# Tuning a minibinder against an AAA family ATPase

Our target is an AAA family ATPase from Alphaproteobacteria, possibly just one domain of it, and our binder is a helical protein of 78 residues.

Target sequence: MPEPVRVVITGAPGAGKSALLTELARRGYATVPEAARVILQQAGGMALRERKPQGFAHAMLEADLASHVAAKYSPTIFDRGFADIVGFLRLEGCQVGDEIIRAAKSSRYSGPIFRAPPWRDIYTRDDQRIQSWDEAVASDAAVCAAWREYGYELVDLPLTDIAGRADFLLTMAGG

Starting design: SKEEIDAKMDEIEAKLKAVAKEVRANGGKVTEEDADKLKAILKEFAKSNGFELHLVPGVIAEYMADDGVDRAEVLKHL

Folding the sequences together gives this model.
Amino acid sequence: MPEPVRVVITGAPGAGKSALLTELARRGYATVPEAARVILQQAGGMALRERKPQGFAHAMLEADLASHVAAKYSPTIFDRGFADIVGFLRLEGCQVGDEIIRAAKSSRYSGPIFRAPPWRDIYTRDDQRIQSWDEAVASDAAVCAAWREYGYELVDLPLTDIAGRADFLLTMAGG
Amino acid sequence: SKEEIDAKMDEIEAKLKAVAKEVRANGGKVTEEDADKLKAILKEFAKSNGFELHLVPGVIAEYMADDGVDRAEVLKHL
Repeated sequence: MPEPVRVVITGAPGAGKSALLTELARRGYATVPEAARVILQQAGGMALRERKPQGFAHAMLEADLASHVAAKYSPTIFDRGFADIVGFLRLEGCQVGDEIIRAAKSSRYSGPIFRAPPWRDIYTRDDQRIQSWDEAVASDAAVCAAWREYGYELVDLPLTDIAGRADFLLTMAGG
Repeated sequence: SKEEIDAKMDEIEAKLKAVAKEVRANGGKVTEEDADKLKAILKEFAKSNGFELHLVPGVIAEYMADDGVDRAEVLKHL
């Protein structure tokens, strides 16, 4: 059997990524939640992130490795991926460990890597944001640089409504 | 609460620091007894009394590395 097509959505915080993943799931597509969010649901998750960012990155790596192996549908749409862990560590001023580098090099995403561009209009209206606009732009730049470093080209999502974004993603991913 | 979470994190870190001290005293080698202690820490704090944190081996290794124990030595025992 051929390997499943693994699609990733990366890019800026507060750029509509969660709403898009929710819509794709509503349409019946397999989605994988952001590893950081899964760990932060644990009572000790934020404390780990604050006290030991490199440990937090390893927790994310384990979650993403498990999800990568478990994917069986084409497409399976991931909310961020291994290169986003690289971007996280660089934003934290931490070195990227060999295990994370190895995963980013060897456990590949065969489908498109979509970027949710920074989107000023919806950023200022999103209550979930804890970062300034400048931090959101810097975060986007760091993750995009990491994805390109590992040989991926990014496809910008259009700045349209949720249904239009989902249609675009599914057309580009062959779905 | 934040206070309860901080206390649990302090407890985890204190236990890992104690094992790291034993490993350093043993020339940087993780004994079977030390490995058992690390595995017990993994289990104890996975879910306990309103606290949950899955301490994957990589998290343990990062804490031990901060206390001067080789990351690879820890990982081969977990």

The binder's first helix lies against target Ala43, Ala47 and Arg51, with binder Asp6, Asp10 and Glu13 forming salt bridges to that arginine. A binder loop runs past target Gln42 and Gly44, and the third helix stretches across target Leu48, Lys52, Gly55 and His58.

Every structure and outcome here is computed, not measured. Each round makes swaps in the binder and compares the variant with the baseline, the best design so far.

## Round 1: Asn49→Leu and Glu62→Leu

Is this variant predicted to outperform the starting design at binding?

Result: Yes, by a wide margin, and it becomes the baseline.

Binder Asn49 had no steady contact, whereas leucine rests on target Gly44 and makes backbone hydrogen bonds with Ala43 and Gly44. The pose shifts, bringing binder Phe51 against target Gln42, Gly45 and Leu48. Binder Leu62 touches only target His58, without glutamate's hydrogen bond. The reseated loop may explain the gain, though neither swap is isolated.

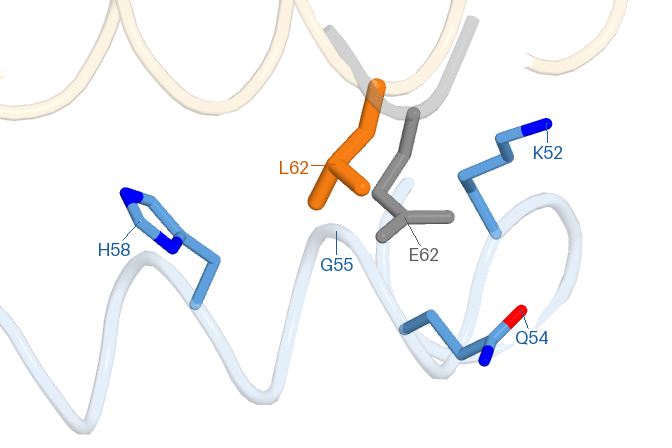
Glu62→Leu near target Lys52, Gln54, Gly55 and His58, with the old side chain gray, the new one orange and target residues blue. Dashes in these pictures mark polar contacts in a single prediction; a bond that most other predictions lack is treated as absent in the text.

## Round 2: Met9→Tyr and Leu62→Glu

True or false: these swaps would cost the binder some predicted binding.

Result: False; it gains, and both swaps enter the baseline.

Methionine touched target Ala47 and Arg51. Tyrosine's broad ring also covers Gly44 and Leu48, and the residue hydrogen-bonds to the Gly44 backbone. The restored binder Glu62 lies along target Lys52, Gln54, Gly55 and His58, while binder Leu55 settles against target Ile39, Gln42 and Ala63. Either swap could contribute.

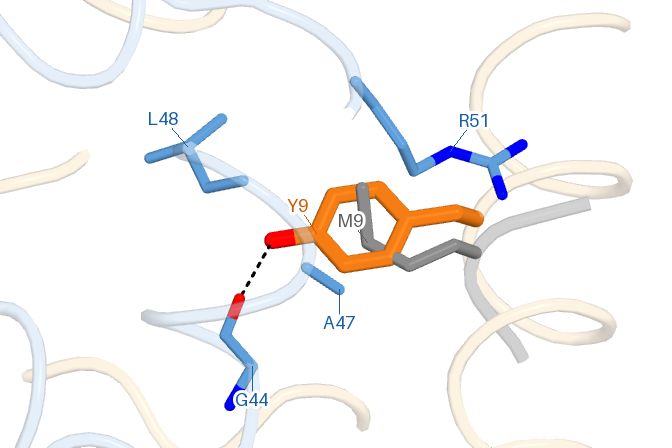
Met9→Tyr beside target Gly44, Ala47, Leu48 and Arg51.

## Round 3: Val59→Asp and Arg71→Leu

Would you expect these swaps to help the binder engage the target?

Result: No, they are predicted to hinder it severely.

The variant has no reliable pose. In the baseline, binder Val59 nestles against target Leu48, Gly55 and Ala59, a nonpolar patch where a charge is probably costly. Leucine also cannot reproduce binder Arg71's hydrogen bond to target His58 or its salt bridge with Glu99.

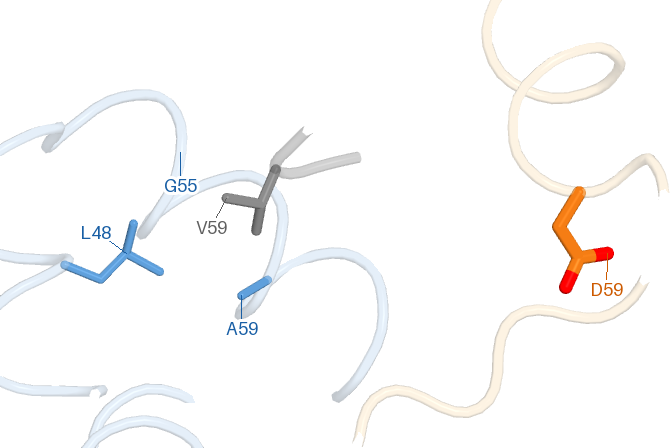
Val59→Asp, laid onto the earlier pose, with target Leu48, Gly55 and Ala59.

## Round 4: Tyr9→Met and Lys43→Val

Does the modelled variant still hold onto the target as well as before?

Result: No, it holds on less well.

Binder Met9 touches only target Arg51, giving up tyrosine's hydrogen bond and wider coverage. Binder position 43 makes no steady contact either way, so losing tyrosine is the likelier cause.

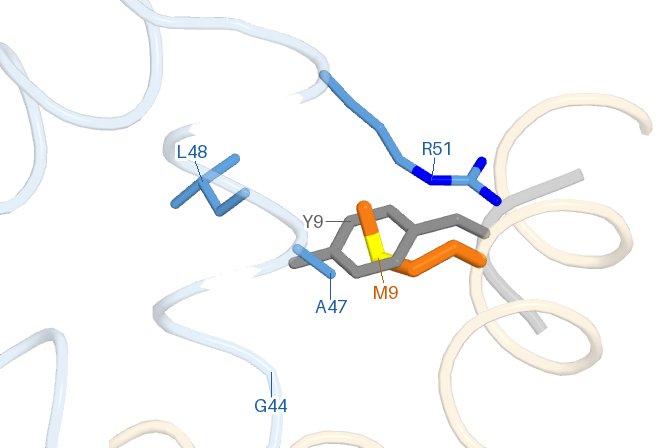
Tyr9→Met with target Gly44, Ala47, Leu48 and Arg51.

## Round 5: Glu52→Tyr and Tyr63→Gly

Does this variant outperform the baseline in predicted binding?

Result: No, it underperforms badly.

Binder position 52 keeps its backbone hydrogen bond to target Gln42, but glycine erases binder Tyr63's contact with target Lys52. Glycine can also loosen a helix, which might explain why nearby binder Glu62 slips off target His58.

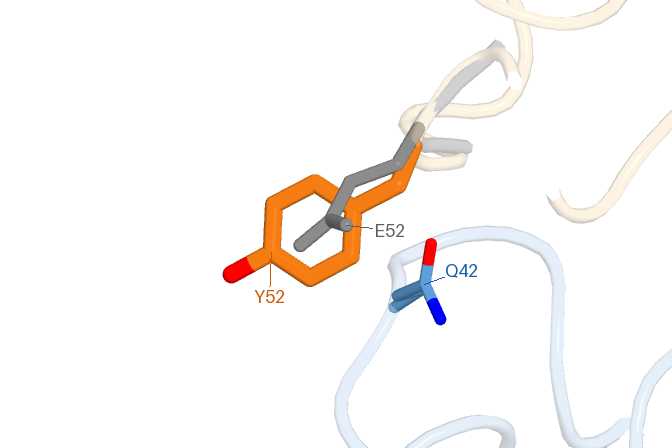
Glu52→Tyr next to target Gln42.

## Round 6: Tyr9→Ile and Glu52→Gly

True or false: this pair would sacrifice some predicted binding.

Result: True, and the loss is large.

Binder Ile9 reaches target Ala47 and Arg51 but misses Gly44 and Leu48. Binder Gly52 drops the backbone hydrogen bond to target Gln42, perhaps because the loop becomes more flexible.

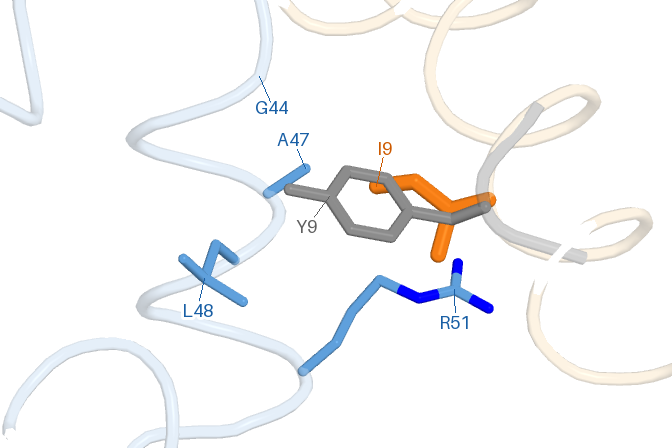
Tyr9→Ile facing target Gly44, Ala47, Leu48 and Arg51.

## Round 7: Asp6→Ser and Tyr9→Arg

Would you expect this combination to aid engagement?

Result: No, predicted engagement suffers heavily.

No dependable pose emerges, so the explanation is inferred. Serine removes binder Asp6's salt bridge with target Arg51, while binder Arg9 would put a positive charge beside that same arginine.

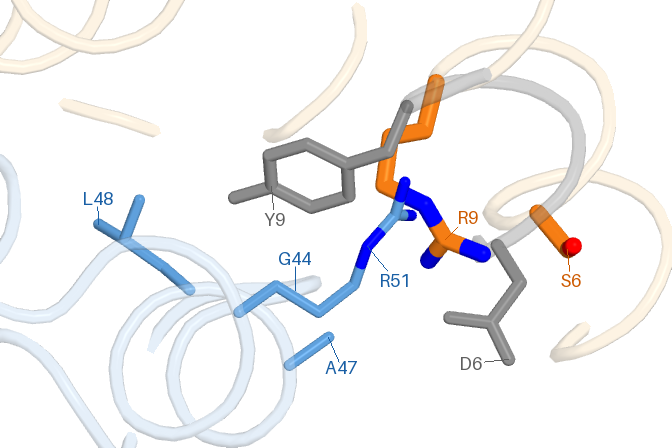
Tyr9→Arg and Asp6→Ser, with target Gly44, Ala47, Leu48 and Arg51.

## Round 8: Val59→Asn and Glu62→His

Is the variant predicted to keep its hold on the target?

Result: No, its hold is far weaker.

Again the pose is uncertain. Even an uncharged polar group may be unwelcome where binder Val59 meets target Leu48 and Ala59. Histidine also replaces binder Glu62's flexible, acidic side chain beside target Lys52 and His58.

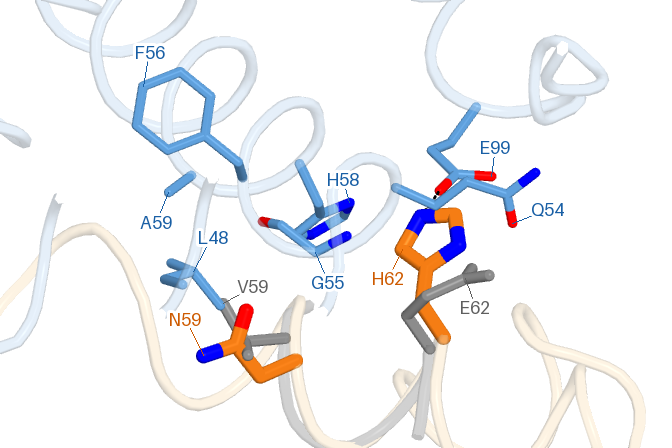
Glu62→His and Val59→Asn among target Leu48, Gln54, Gly55, Phe56, His58, Ala59 and Glu99.

## Round 9: Leu55→Ile and Arg71→His

Does this variant beat the baseline at predicted binding?

Result: No, it falls short.

Binder Leu55 touched target Ile39, Gln42, Glu62 and Ala63. Isoleucine, which branches closer to the backbone, meets only target Ala59 and Glu62. Binder His71 merely grazes target His58 and Glu99, apparently too short to stand in for arginine.

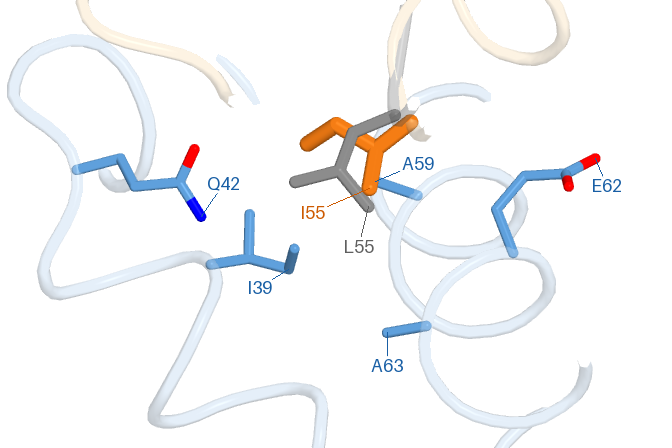
Leu55→Ile amid target Ile39, Gln42, Ala59, Glu62 and Ala63.

## Round 10: Leu49→Ile and Val59→Tyr

True or false: these swaps would weaken predicted binding.

Result: True, much of it is lost.

Binder Tyr59 keeps target Leu48 but trades Gly55 and Ala59 for Lys52, suggesting the ring is too big for valine's niche. Binder Ile49 touches target Gly44 but lacks leucine's backbone hydrogen bond.

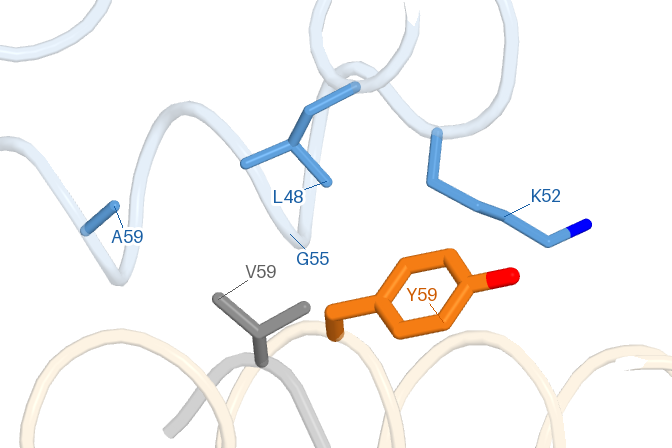
Val59→Tyr with target Leu48, Lys52, Gly55 and Ala59.

## Round 11: Leu55→Ile and Tyr63→Phe

Would you expect these swaps to improve engagement?

Result: No, the prediction is much poorer.

Binder Phe63 still rests on target Lys52, as tyrosine did, but binder Ile55 retains only target Glu62. Binder Glu62 loses target His58, and binder Arg71 loses its hydrogen bond there. Such similar side chains may still be enough to unsettle the third helix.

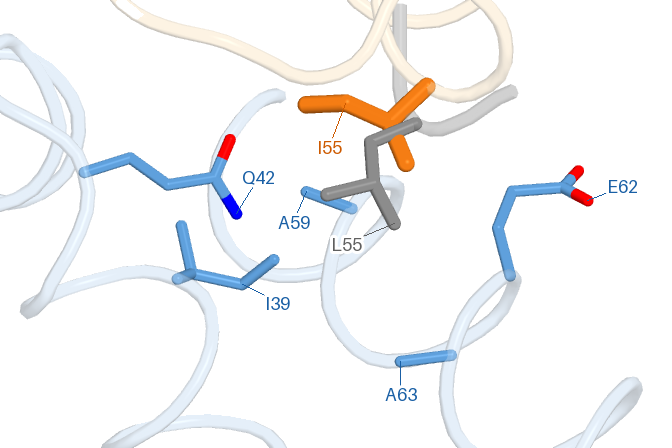
Leu55→Ile near target Ile39, Gln42, Ala59, Glu62 and Ala63.

## Round 12: Leu49→Phe and Glu62→Phe

Does the modelled variant grip the target as well as before?

Result: No, less well.

Binder Phe62 covers target Gln54, Gly55 and His58 but loses Lys52, whose charge plausibly suits glutamate better. Binder Phe49 leans on target Gly44 without the backbone hydrogen bond, and binder Leu55 leaves target Ile39 and Gln42.

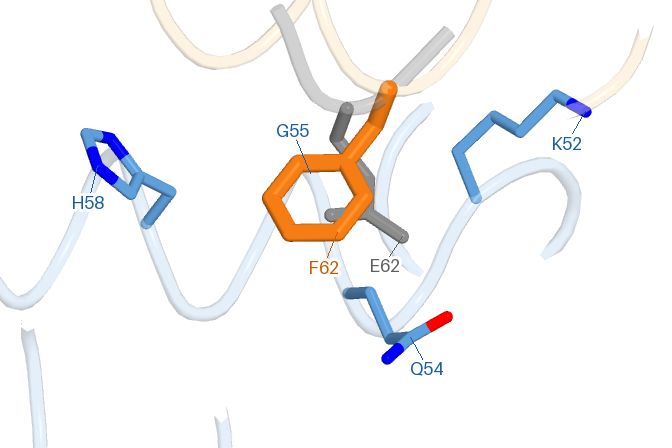
Glu62→Phe alongside target Lys52, Gln54, Gly55 and His58.

## Round 13: Phe51→Gln and Glu62→Asp

Is this variant a stronger predicted binder than the baseline?

Result: No, it is far weaker.

Binder Gln51 hydrogen-bonds to the target Ile39 backbone but abandons phenylalanine's packing on Gly44, Gly45 and Leu48. Binder Asp62 gains hydrogen bonds to target Gly55 and His58 but no longer reaches Lys52. The new polar contacts seem poor compensation for the lost packing.

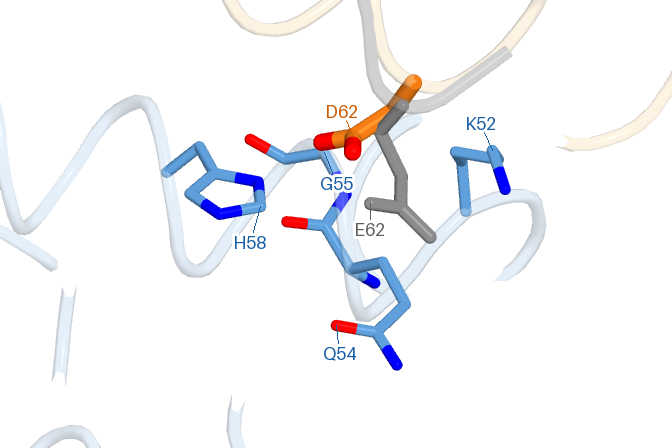
Glu62→Asp with target Lys52, Gln54, Gly55 and His58.

## Round 14: Leu49→Phe and Asp67→Ala

True or false: this pair would give up some predicted binding.

Result: False; binding is about the same, and the baseline stays.

Binder Phe49 keeps the backbone hydrogen bond to target Gly44, packs against it and adds a backbone bond to Ala43. Binder position 67 makes no steady contact. Losses elsewhere, including binder Glu13's salt bridge to target Arg51, may offset the additions. This tolerance hints that Glu62→Phe was the costlier swap in round 12.

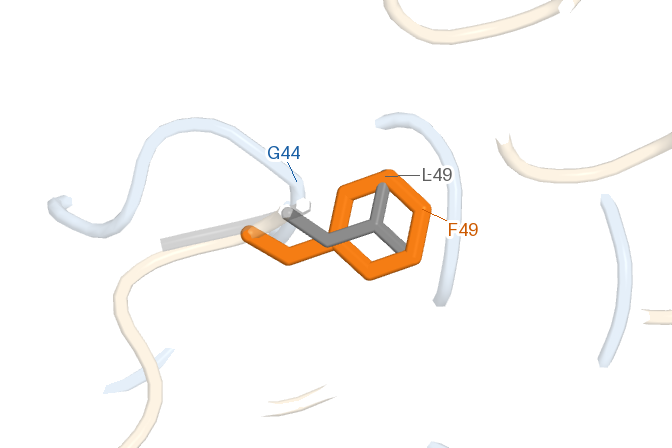
Leu49→Phe next to target Gly44.

## Round 15: Tyr9→Leu and Leu75→Ile

Would you expect these swaps to help at the interface?

Result: No, they should hinder predicted binding.

Like isoleucine, binder Leu9 touches target Ala47 and Arg51 but misses Gly44 and Leu48. Binder Leu75 only brushed target Glu99, so losing that contact probably matters less.

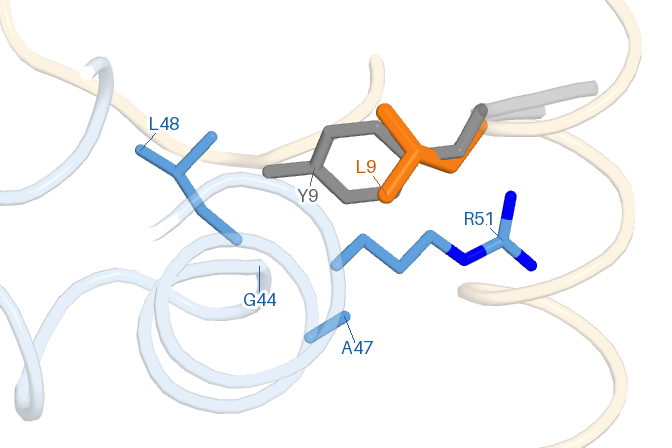
Tyr9→Leu against target Gly44, Ala47, Leu48 and Arg51.

## Round 16: Tyr9→Phe and Leu55→Ala

Does the variant hold on as well as the baseline in the prediction?

Result: No, its hold weakens.

Binder Phe9 preserves tyrosine's packing but has no hydroxyl to bond with the target Gly44 backbone. Binder Ala55 scarcely reaches target Glu62 and loses leucine's other partners. Either loss could be responsible.

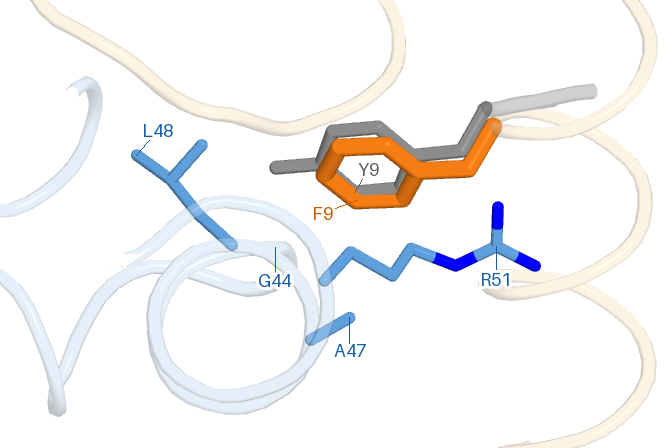
Tyr9→Phe beside target Gly44, Ala47, Leu48 and Arg51.

## The final design

The best design comes from round 2. It carries Met9→Tyr and Asn49→Leu, has a confidently modelled interface, and is predicted to bind far better than the start.

Final sequence: SKEEIDAKYDEIEAKLKAVAKEVRANGGKVTEEDADKLKAILKEFAKSLGFELHLVPGVIAEYMADDGVDRAEVLKHL

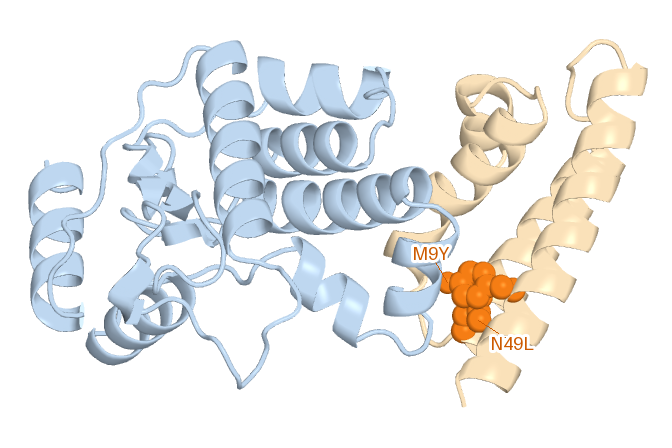
The final complex, with the target pale blue, the binder pale orange and the side chains that differ from the start as orange spheres.

## What this target wants

Because swaps came in pairs, these preferences are inferences. Around target Gly44 and Leu48, the predictions favor aromatic cover: tyrosine at binder position 9, for both its ring and its hydrogen bond, and phenylalanine at 51. Binder position 49 accepts leucine or phenylalanine, with its backbone bonded to target Gly44.

Along the binder's third helix, they favor leucine at 55, a small nonpolar valine at 59, glutamate at 62 and tyrosine at 63. Complementary charges complete the interface: binder Asp6, Asp10 and Glu13 face target Arg51, binder Asp66 pairs with target Lys52, and binder Arg71 reaches target Glu99.

The predictions disfavor aliphatic or positive side chains at binder position 9, polar or bulky ones at 59, glycine at 52 or 63, and isoleucine or alanine at 55. They also argue against trading broad packing for extra hydrogen bonds.